# Substitutions in a minibinder against the activator of osmoprotectant transporter ProP

The starting design was a 67-residue minibinder with three helices and a tail, modelled against the activator of osmoprotectant transporter ProP from Betaproteobacteria (possibly one domain of it).

Target sequence: MLSMNTPAVATTPNPVQTARVLLKELQEKFAVFRDYQPLAIGIDKQLIALTPELNRKTLRIALGMHTNSLRYLKGMEKATHRFDLEGNSTDEVTEVHRTHATETLRERFKKNAEQRKAQRAAEAAQEAAEKAARQHAEKLNQLTAKFSRNRG

Starting binder: DDDDITEDELDYFYALLFAFFEDGDDGRRELLAFLEQFSPSQLELFFELAYDFARRGPGWYQVFDDQ

Here is the predicted structure of the unmutated complex.
Amino acid sequence: MLSMNTPAVATTPNPVQTARVLLKELQEKFAVFRDYQPLAIGIDKQLIALTPELNRKTLRIALGMHTNSLRYLKGMEKATHRFDLEGNSTDEVTEVHRTHATETLRERFKKNAEQRKAQRAAEAAQEAAEKAARQHAEKLNQLTAKFSRNRG
Amino acid sequence: DDDDITEDELDYFYALLFAFFEDGDDGRRELLAFLEQFSPSQLELFFELAYDFARRGPGWYQVFDDQ
């Protein structure tokens, strides 16, 4: 399973992998990304102005990934101001935007928690069954070995 | 199979949704391929999240000075 996901074999990056590379570069270059600060409205235009060759679709995907991440949304719940690439306070975070972040997190947490409970119960049941099967097979193997040696 | 949907898987799912809405051809193929690995119960969760995302629209990320 681990070797099936070796990225070095895939030579054509998908749009999400390209966006992840871009996002890592942004986090390296700009503290507002690295620290997951609320981003200024229009920050995509600021980025394009600095680097006109940026692929606009890739940038929009990267910003979507960043702003929809759990860490960004958790910061947005308590946020009051947005910051540009230079760290200047530009816009206020509205109560609508803070409430949206809270509602999004609540829905994701509830749905994900329900799925995680079911998964953990299934994993525990599977592990118990596998452990019992291994112990049973081990006991049978020991008994089979005794019969072969003693009779044989 | 891994029935527990991780934070990384959720983040990747939303990245695929953004790619689909920005460029349907490139995003659609990767989104469908990603979803094939999940159980029916996990797919129900992803479909609910996709429906909510589509209904609320791109305003979720509120950083684009949109056209």
């Amino acid at each position: 399973m681990l070797s099936m996901n070796t990225p070095a074999v895939a030579t054509t990056p998908n749009p999400v992998q390209t966006a992840r590379v871009l996002l890592k570069e942004l986090q390296e270059k700009f503290a507002v990304f690295r620290d997951y600060q609320p981003l200024a409205i229009g920050i995509d235009k600021q980025l394009i102005a600095l680097t006109p060759e940026l692929n606009r679709k890739t940038l929009r995907i990267a910003l979507g990934m960043h702003t929809n991440s759990l860490r960004y949304l958790k910061g947005m719940e308590k946020a009051t101001h947005r910051f540009d690439l230079e760290g200047n306070s530009t816009d206020e975070v509205t109560e609508v935007h803070r409430t949206h972040a809270t509602e999004t997190l609540r829905e994701r947490f509830k749905k994900n928690a329900e799925q995680r409970k079911a998964q953990r119960a299934a994993e525990a049941a599977q592990e118990a069954a596998e452990k019992a099967a291994r112990q049973h097979a081990e006991k049978l193997n020991q008994l089979t070995a005794k019969f072969s040696r003693n009779r044989g | 199979d891994d029935d527990d949907i991780t934070e990384d898987e959720l983040d990747y799912f939303y990245a695929l949704l953004f790619a689909f809405f920005e460029d349907g051809d490139d995003g659609r193929r990767e989104l469908l391929a990603f979803l094939e690995q999940f159980s029916p119960s996990q797919l129900e969760l992803f479909f609910e999240l996709a429906y909510d995302f589509a209904r609320r629209g791109p305003g979720w990320y509120q950083v684009f000075d949109d056209q």

The binder's first helix lay across target V16, I61, M65 and L70, and its third helix leaned on target K111 and Q115. In the tail, V63 and F64 settled around target L39 and L63. Acidic binder side chains formed salt bridges with several target lysines and arginines.

All structures and binding outcomes here were computed, and none was measured. Each variant was built from and compared with the best design so far, called the reference.

## Y to F at position 12, E to A at 30, Q to L at 42

Binder Y12 rested on target V16, E30 hydrogen-bonded to target N14, and Q42 grazed target Q115. The variant was computed to be unfavorable and could not be placed reliably. Losing the hydrogen-bonding group of E30 may have contributed.

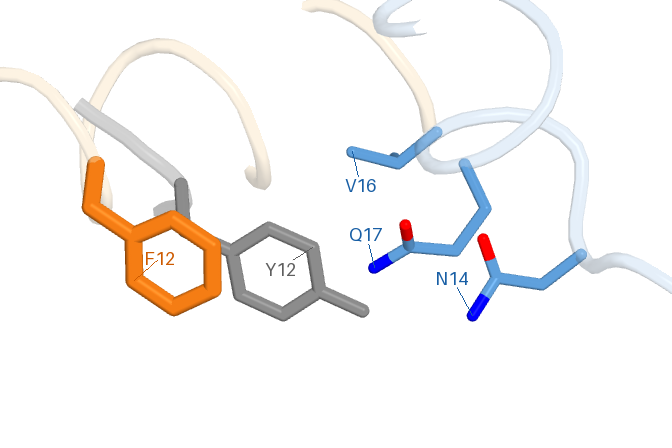
Y to F at position 12, overlaid on the earlier pose near target N14, V16 and Q17, with the old side chain gray, the new orange and target residues blue. Dashes in these pictures mark polar contacts in a single prediction; the text counts only contacts that most of the models share.

## Y to F at position 14, F to Y at 18, D to G at 26

Binder Y14 hydrogen-bonded to target R108, F18 lay against target G64 and N68, and D26 brushed target P15. These substitutions were computed to be favorable, giving a new reference. F14 still covered target R108, suggesting that the hydroxyl was dispensable, and Y18 stayed on target G64. The contacts did not explain the gain.

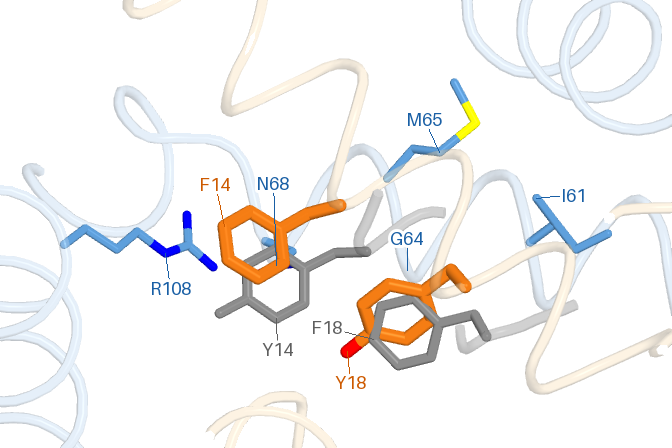
F to Y at position 18 and Y to F at 14, with target I61, G64, M65, N68 and R108.

## Y to H at position 18, L to I at 49

Binder Y18 sat against target G64, and L49, in the third helix, against target K111. The pair was computed to be strongly unfavorable, leaving no dependable pose. Histidine may have covered the exposed glycine surface poorly, or isoleucine's branch near the backbone may have disturbed helix packing.

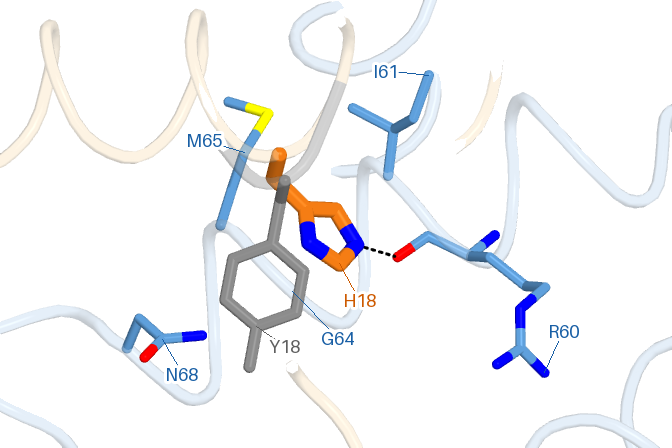
Y to H at position 18, with target R60, I61, G64, M65 and N68.

## F to L at position 14, F to N at 64

Binder F14 covered target R108, while F64 nestled among target D44, R60 and L63. Replacing both rings was computed to be highly unfavorable, and the binder's placement became uncertain. Flat aromatic faces pack well against arginine, so either loss could have been responsible.

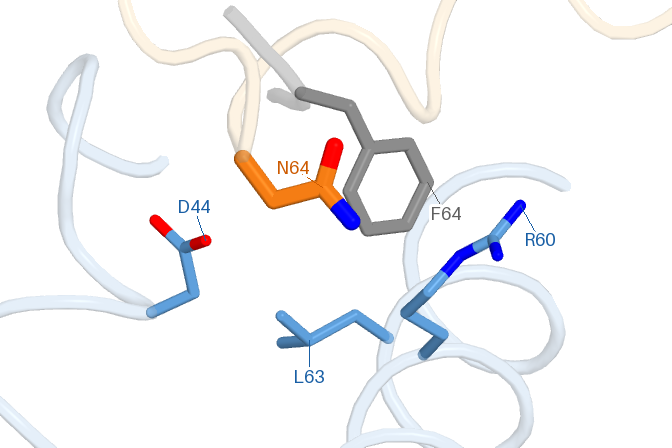
F to N at position 64, with target D44, R60 and L63.

## Y to L at position 12, E to K at 22

Binder Y12 now leaned on target R20, and E22 paired with target R60 while touching I61. The variant was computed to be unfavorable, with no trustworthy pose. Lysine may have been repelled by the arginine that glutamate had attracted.

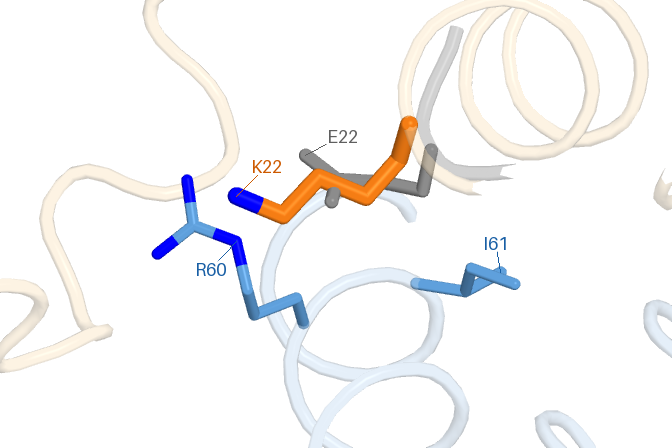
E to K at position 22, overlaid on the earlier pose, with target R60 and I61.

## L to A at position 10, D to V at 11, E to D at 48

Binder L10 grazed target N112, D11 hydrogen-bonded to the backbone of target L70, and E48 formed a salt bridge with target K111. This set was computed to be strongly unfavorable, and no reliable complex emerged. Valine's side chain cannot accept a hydrogen bond, a plausible cause, although the other two side chains also lost reach.

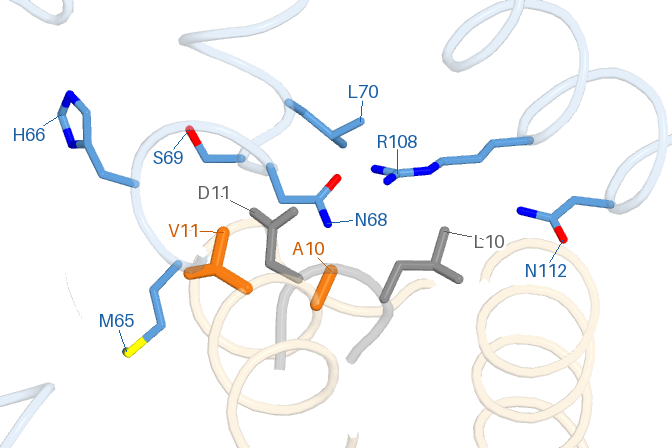
D to V at position 11 and L to A at 10, with target residues including S69, L70 and N112.

## D to S at position 1, D to N at 3, I to V at 5

Binder D1 had no stable contact, D3 touched target Q119 near E123, and the I5 backbone hydrogen-bonded to target N112. The variant was computed to be favorable and became the reference. S1 and V5 made only glancing contacts, and N3 made no lasting ones. The gain may have come from easing repulsion with the acidic target E123.

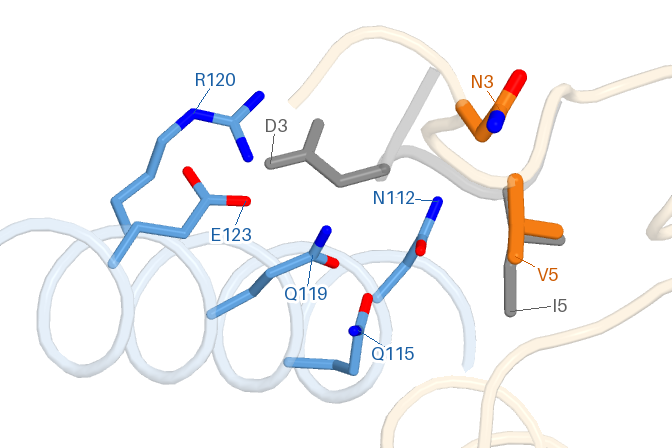
I to V at position 5 and D to N at 3, with target N112, Q115, Q119, R120 and E123.

## E to K at position 7, S to N at 41

Binder E7 lay on target L70 and paired with K74, while S41 skimmed target Q115 and Q119. The substitutions were computed to be unfavorable. K7 touched target L70 and F109, but that packing probably did not repay the lost salt bridge.

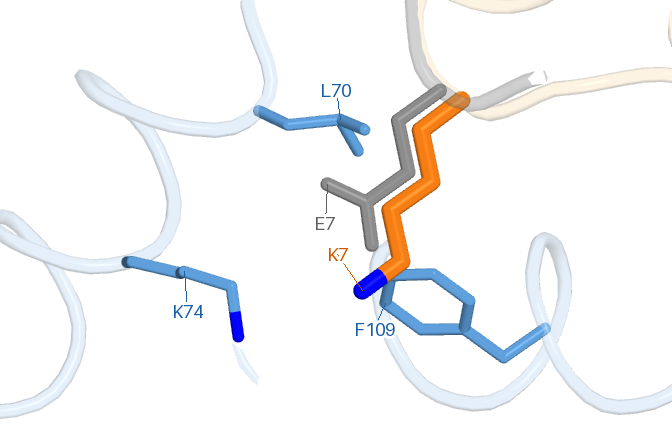
E to K at position 7, with target L70, K74 and F109.

## D to N at positions 4 and 11, L to A at 49

Binder D4 paired with target R120, D11 held the backbone of target L70, and L49 lay against target R108 and K111. The combination was computed to be very unfavorable and gave no credible pose. It removed two negative charges and most of a nonpolar side chain facing a basic target, and any of these losses could have mattered.

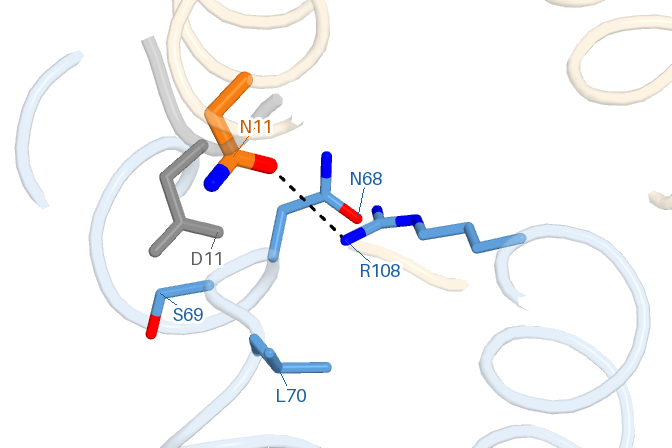
D to N at position 11, with target N68, S69, L70 and R108.

## D to E at position 52, V to T at 63

Binder D52 sat near target E107. V63 touched target L39 and T67 and shared a backbone hydrogen bond with target G42. The variant was computed to be unfavorable. T63 kept that bond but lost target T67, while E52 pressed against target E107. Added polarity beside a leucine and closer like charges were both plausible costs.

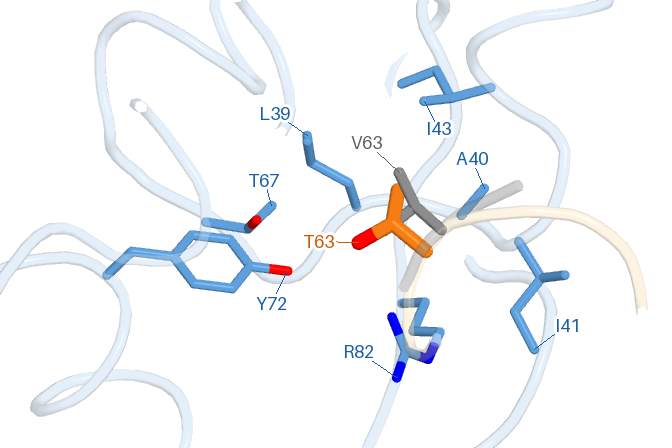
V to T at position 63, with target residues including L39, I41 and T67.

## A to M at position 19, E to A at 22

Binder A19 lightly touched target V16 and I61, and E22 engaged target R60 and I61. This pair was computed to be unfavorable. M19 reached target P15, V16 and I61, but A22 held no stable contact. Either the loss at 22 outweighed the new packing, or methionine may have crowded the site.

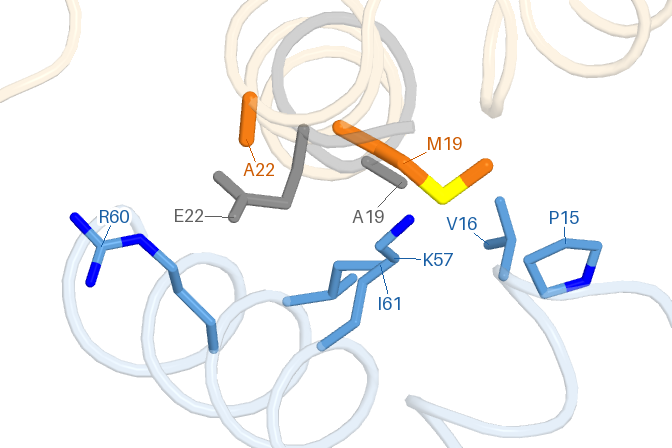
A to M at position 19 and E to A at 22, with target P15, V16, K57, R60 and I61.

## S to D at position 1, L to H at 10

Binder S1 brushed target Q119 and E123, and L10 brushed target N112. The variant was computed to be strongly unfavorable. H10 met target L70 and R108, while binder D11 lost its packing against L70. Histidine may have disturbed its neighbor, and aspartate may have restored some repulsion at the terminus.

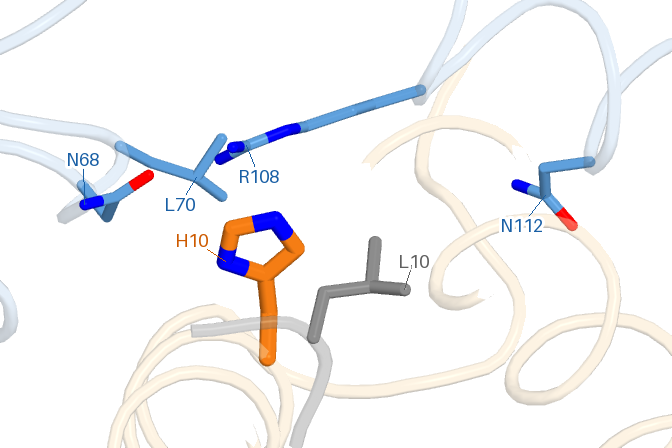
L to H at position 10, with target N68, L70, R108 and N112.

## F to W at position 64, D to E at 65, D to W at 66

Binder F64 contacted target D44, R60 and L63, while D65 and D66 paired with target K45 and R60, respectively. The altered tail was computed to be unfavorable. W64 kept the same partners, but both salt bridges disappeared, making them the likelier source of the cost. Even glutamate, with its charge intact, only grazed target I41.

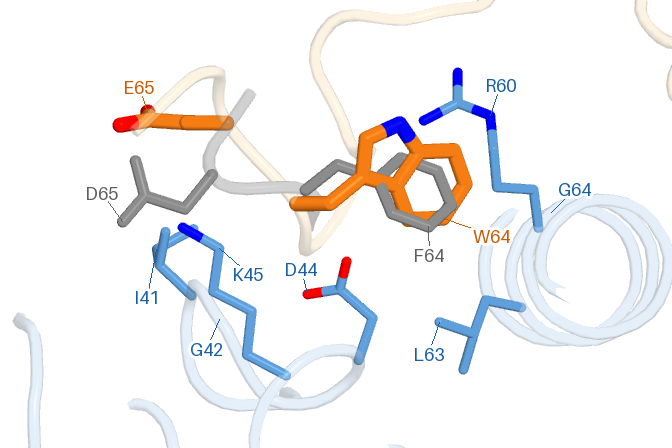
F to W at position 64 and D to E at 65, with target residues including D44, K45, R60 and L63.

## A to M at position 15, F to Q at 53, D to L at 66

Binder A15 rested on target M65, F53 skimmed target N68 and R108, and D66 paired with target R60. These substitutions were computed to be unfavorable. M15 kept its partner and Q53 hydrogen-bonded to target R108, but the salt bridges from binder positions 66 and 4 vanished. New hydrogen bonds apparently did not compensate.

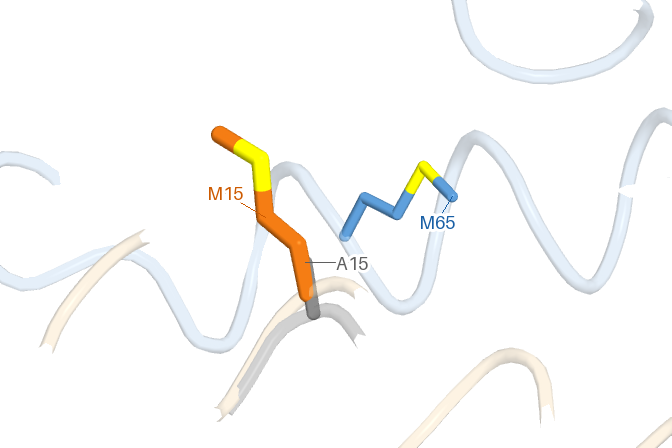
A to M at position 15, with target M65.

## Y to S at position 12, L to F at 16, R to L at 56

Binder Y12 touched target R20, L16 touched target V16, and R56 grazed target H100, E103 and T104. The variant was computed to be unfavorable. F16 spanned target V16 and R20, but S12 scarcely reached that arginine and L56 found no partner. Lost packing at 12, or lost positive charge near target E103, may have been responsible.

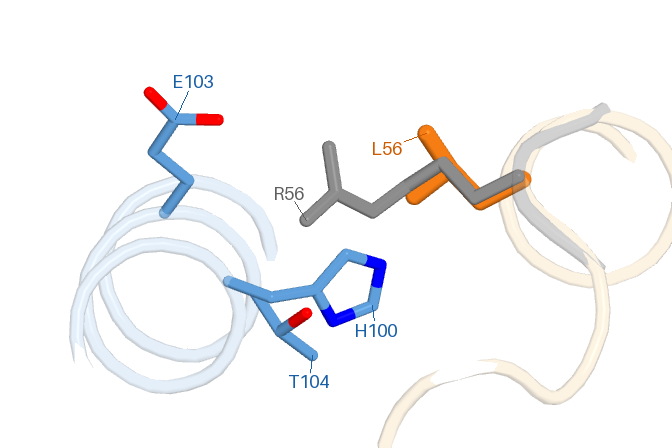
R to L at position 56, with target H100, E103 and T104.

## L to M at position 10, E to V at 22

Binder L10 just reached target N112, while E22 paired with target R60 and touched I61. The substitutions were computed to be favorable and were carried forward. M10 lay against target R108 and N112, and both V22 and A19 met target I61. Flexible methionine probably fitted its site better, and valine, unlike alanine earlier, preserved packing that may have made the salt bridge dispensable.

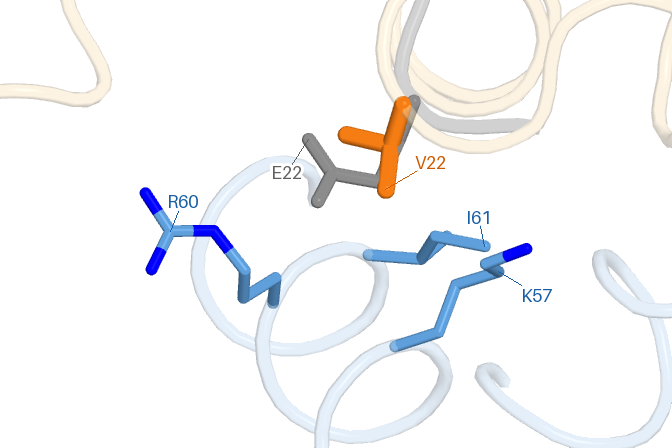
E to V at position 22, with target K57, R60 and I61.

## Y to E at position 12, G to P at 24, S to A at 41

Binder Y12 leaned on target R20, G24 had no lasting contact, and S41 now hydrogen-bonded to target Q115. The variant was computed to be favorable and became the reference. E12 formed a salt bridge with target R20, something phenylalanine, leucine and serine could not offer. That may have outweighed the hydrogen bond lost at 41, although P24 could also have helped by stiffening the binder.

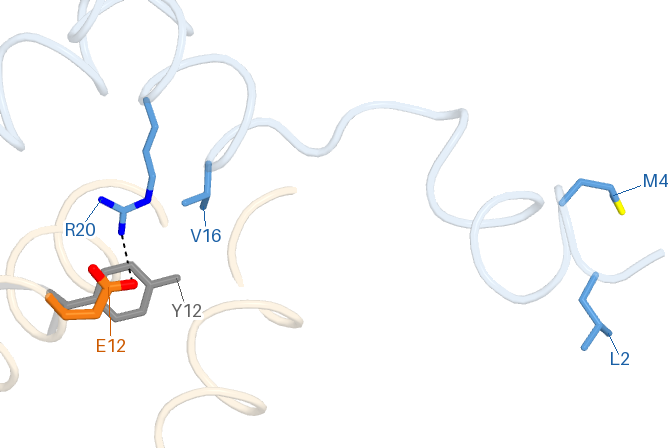
Y to E at position 12, with target L2, M4, V16 and R20.

## The final design and what the target wants

This last reference was the best overall, computed to be far more favorable than the start. It carried the new residues S1, N3, V5, M10, E12, F14, Y18, V22, P24, G26 and A41.

Final binder: SDNDVTEDEMDEFFALLYAFFVDPDGGRRELLAFLEQFSPAQLELFFELAYDFARRGPGWYQVFDDQ

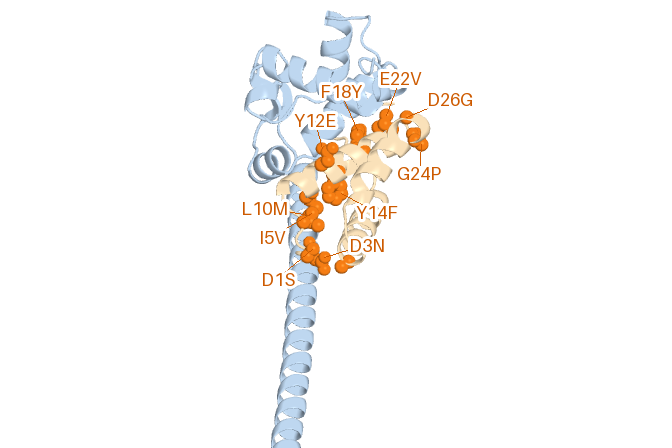
The final complex, with the target pale blue, the binder pale orange and side chains that differ from the start as orange spheres.

Because substitutions always came in groups, preferences at single positions remain inferences. Along the binder's first helix, the predictions favored methionine at 10 against target N112, aromatic rings at 14 and 18 over target R108 and G64, and compact nonpolar residues at 19 and 22 against target I61. Elsewhere they favored keeping L49 against target R108 and K111, V63 against target L39 with its backbone bonded to G42, and F64 against target L63.

The predictions also favored precisely placed acids: binder D11 at the backbone of target L70, and binder D4, E12, D65 and D66 opposite target R120, R20, K45 and R60. They argued against lysine at 7 or 22, histidine at 10 or 18, replacing D11 or L49, giving up the tail's salt bridges, and bringing acids closer to target E107 or E123.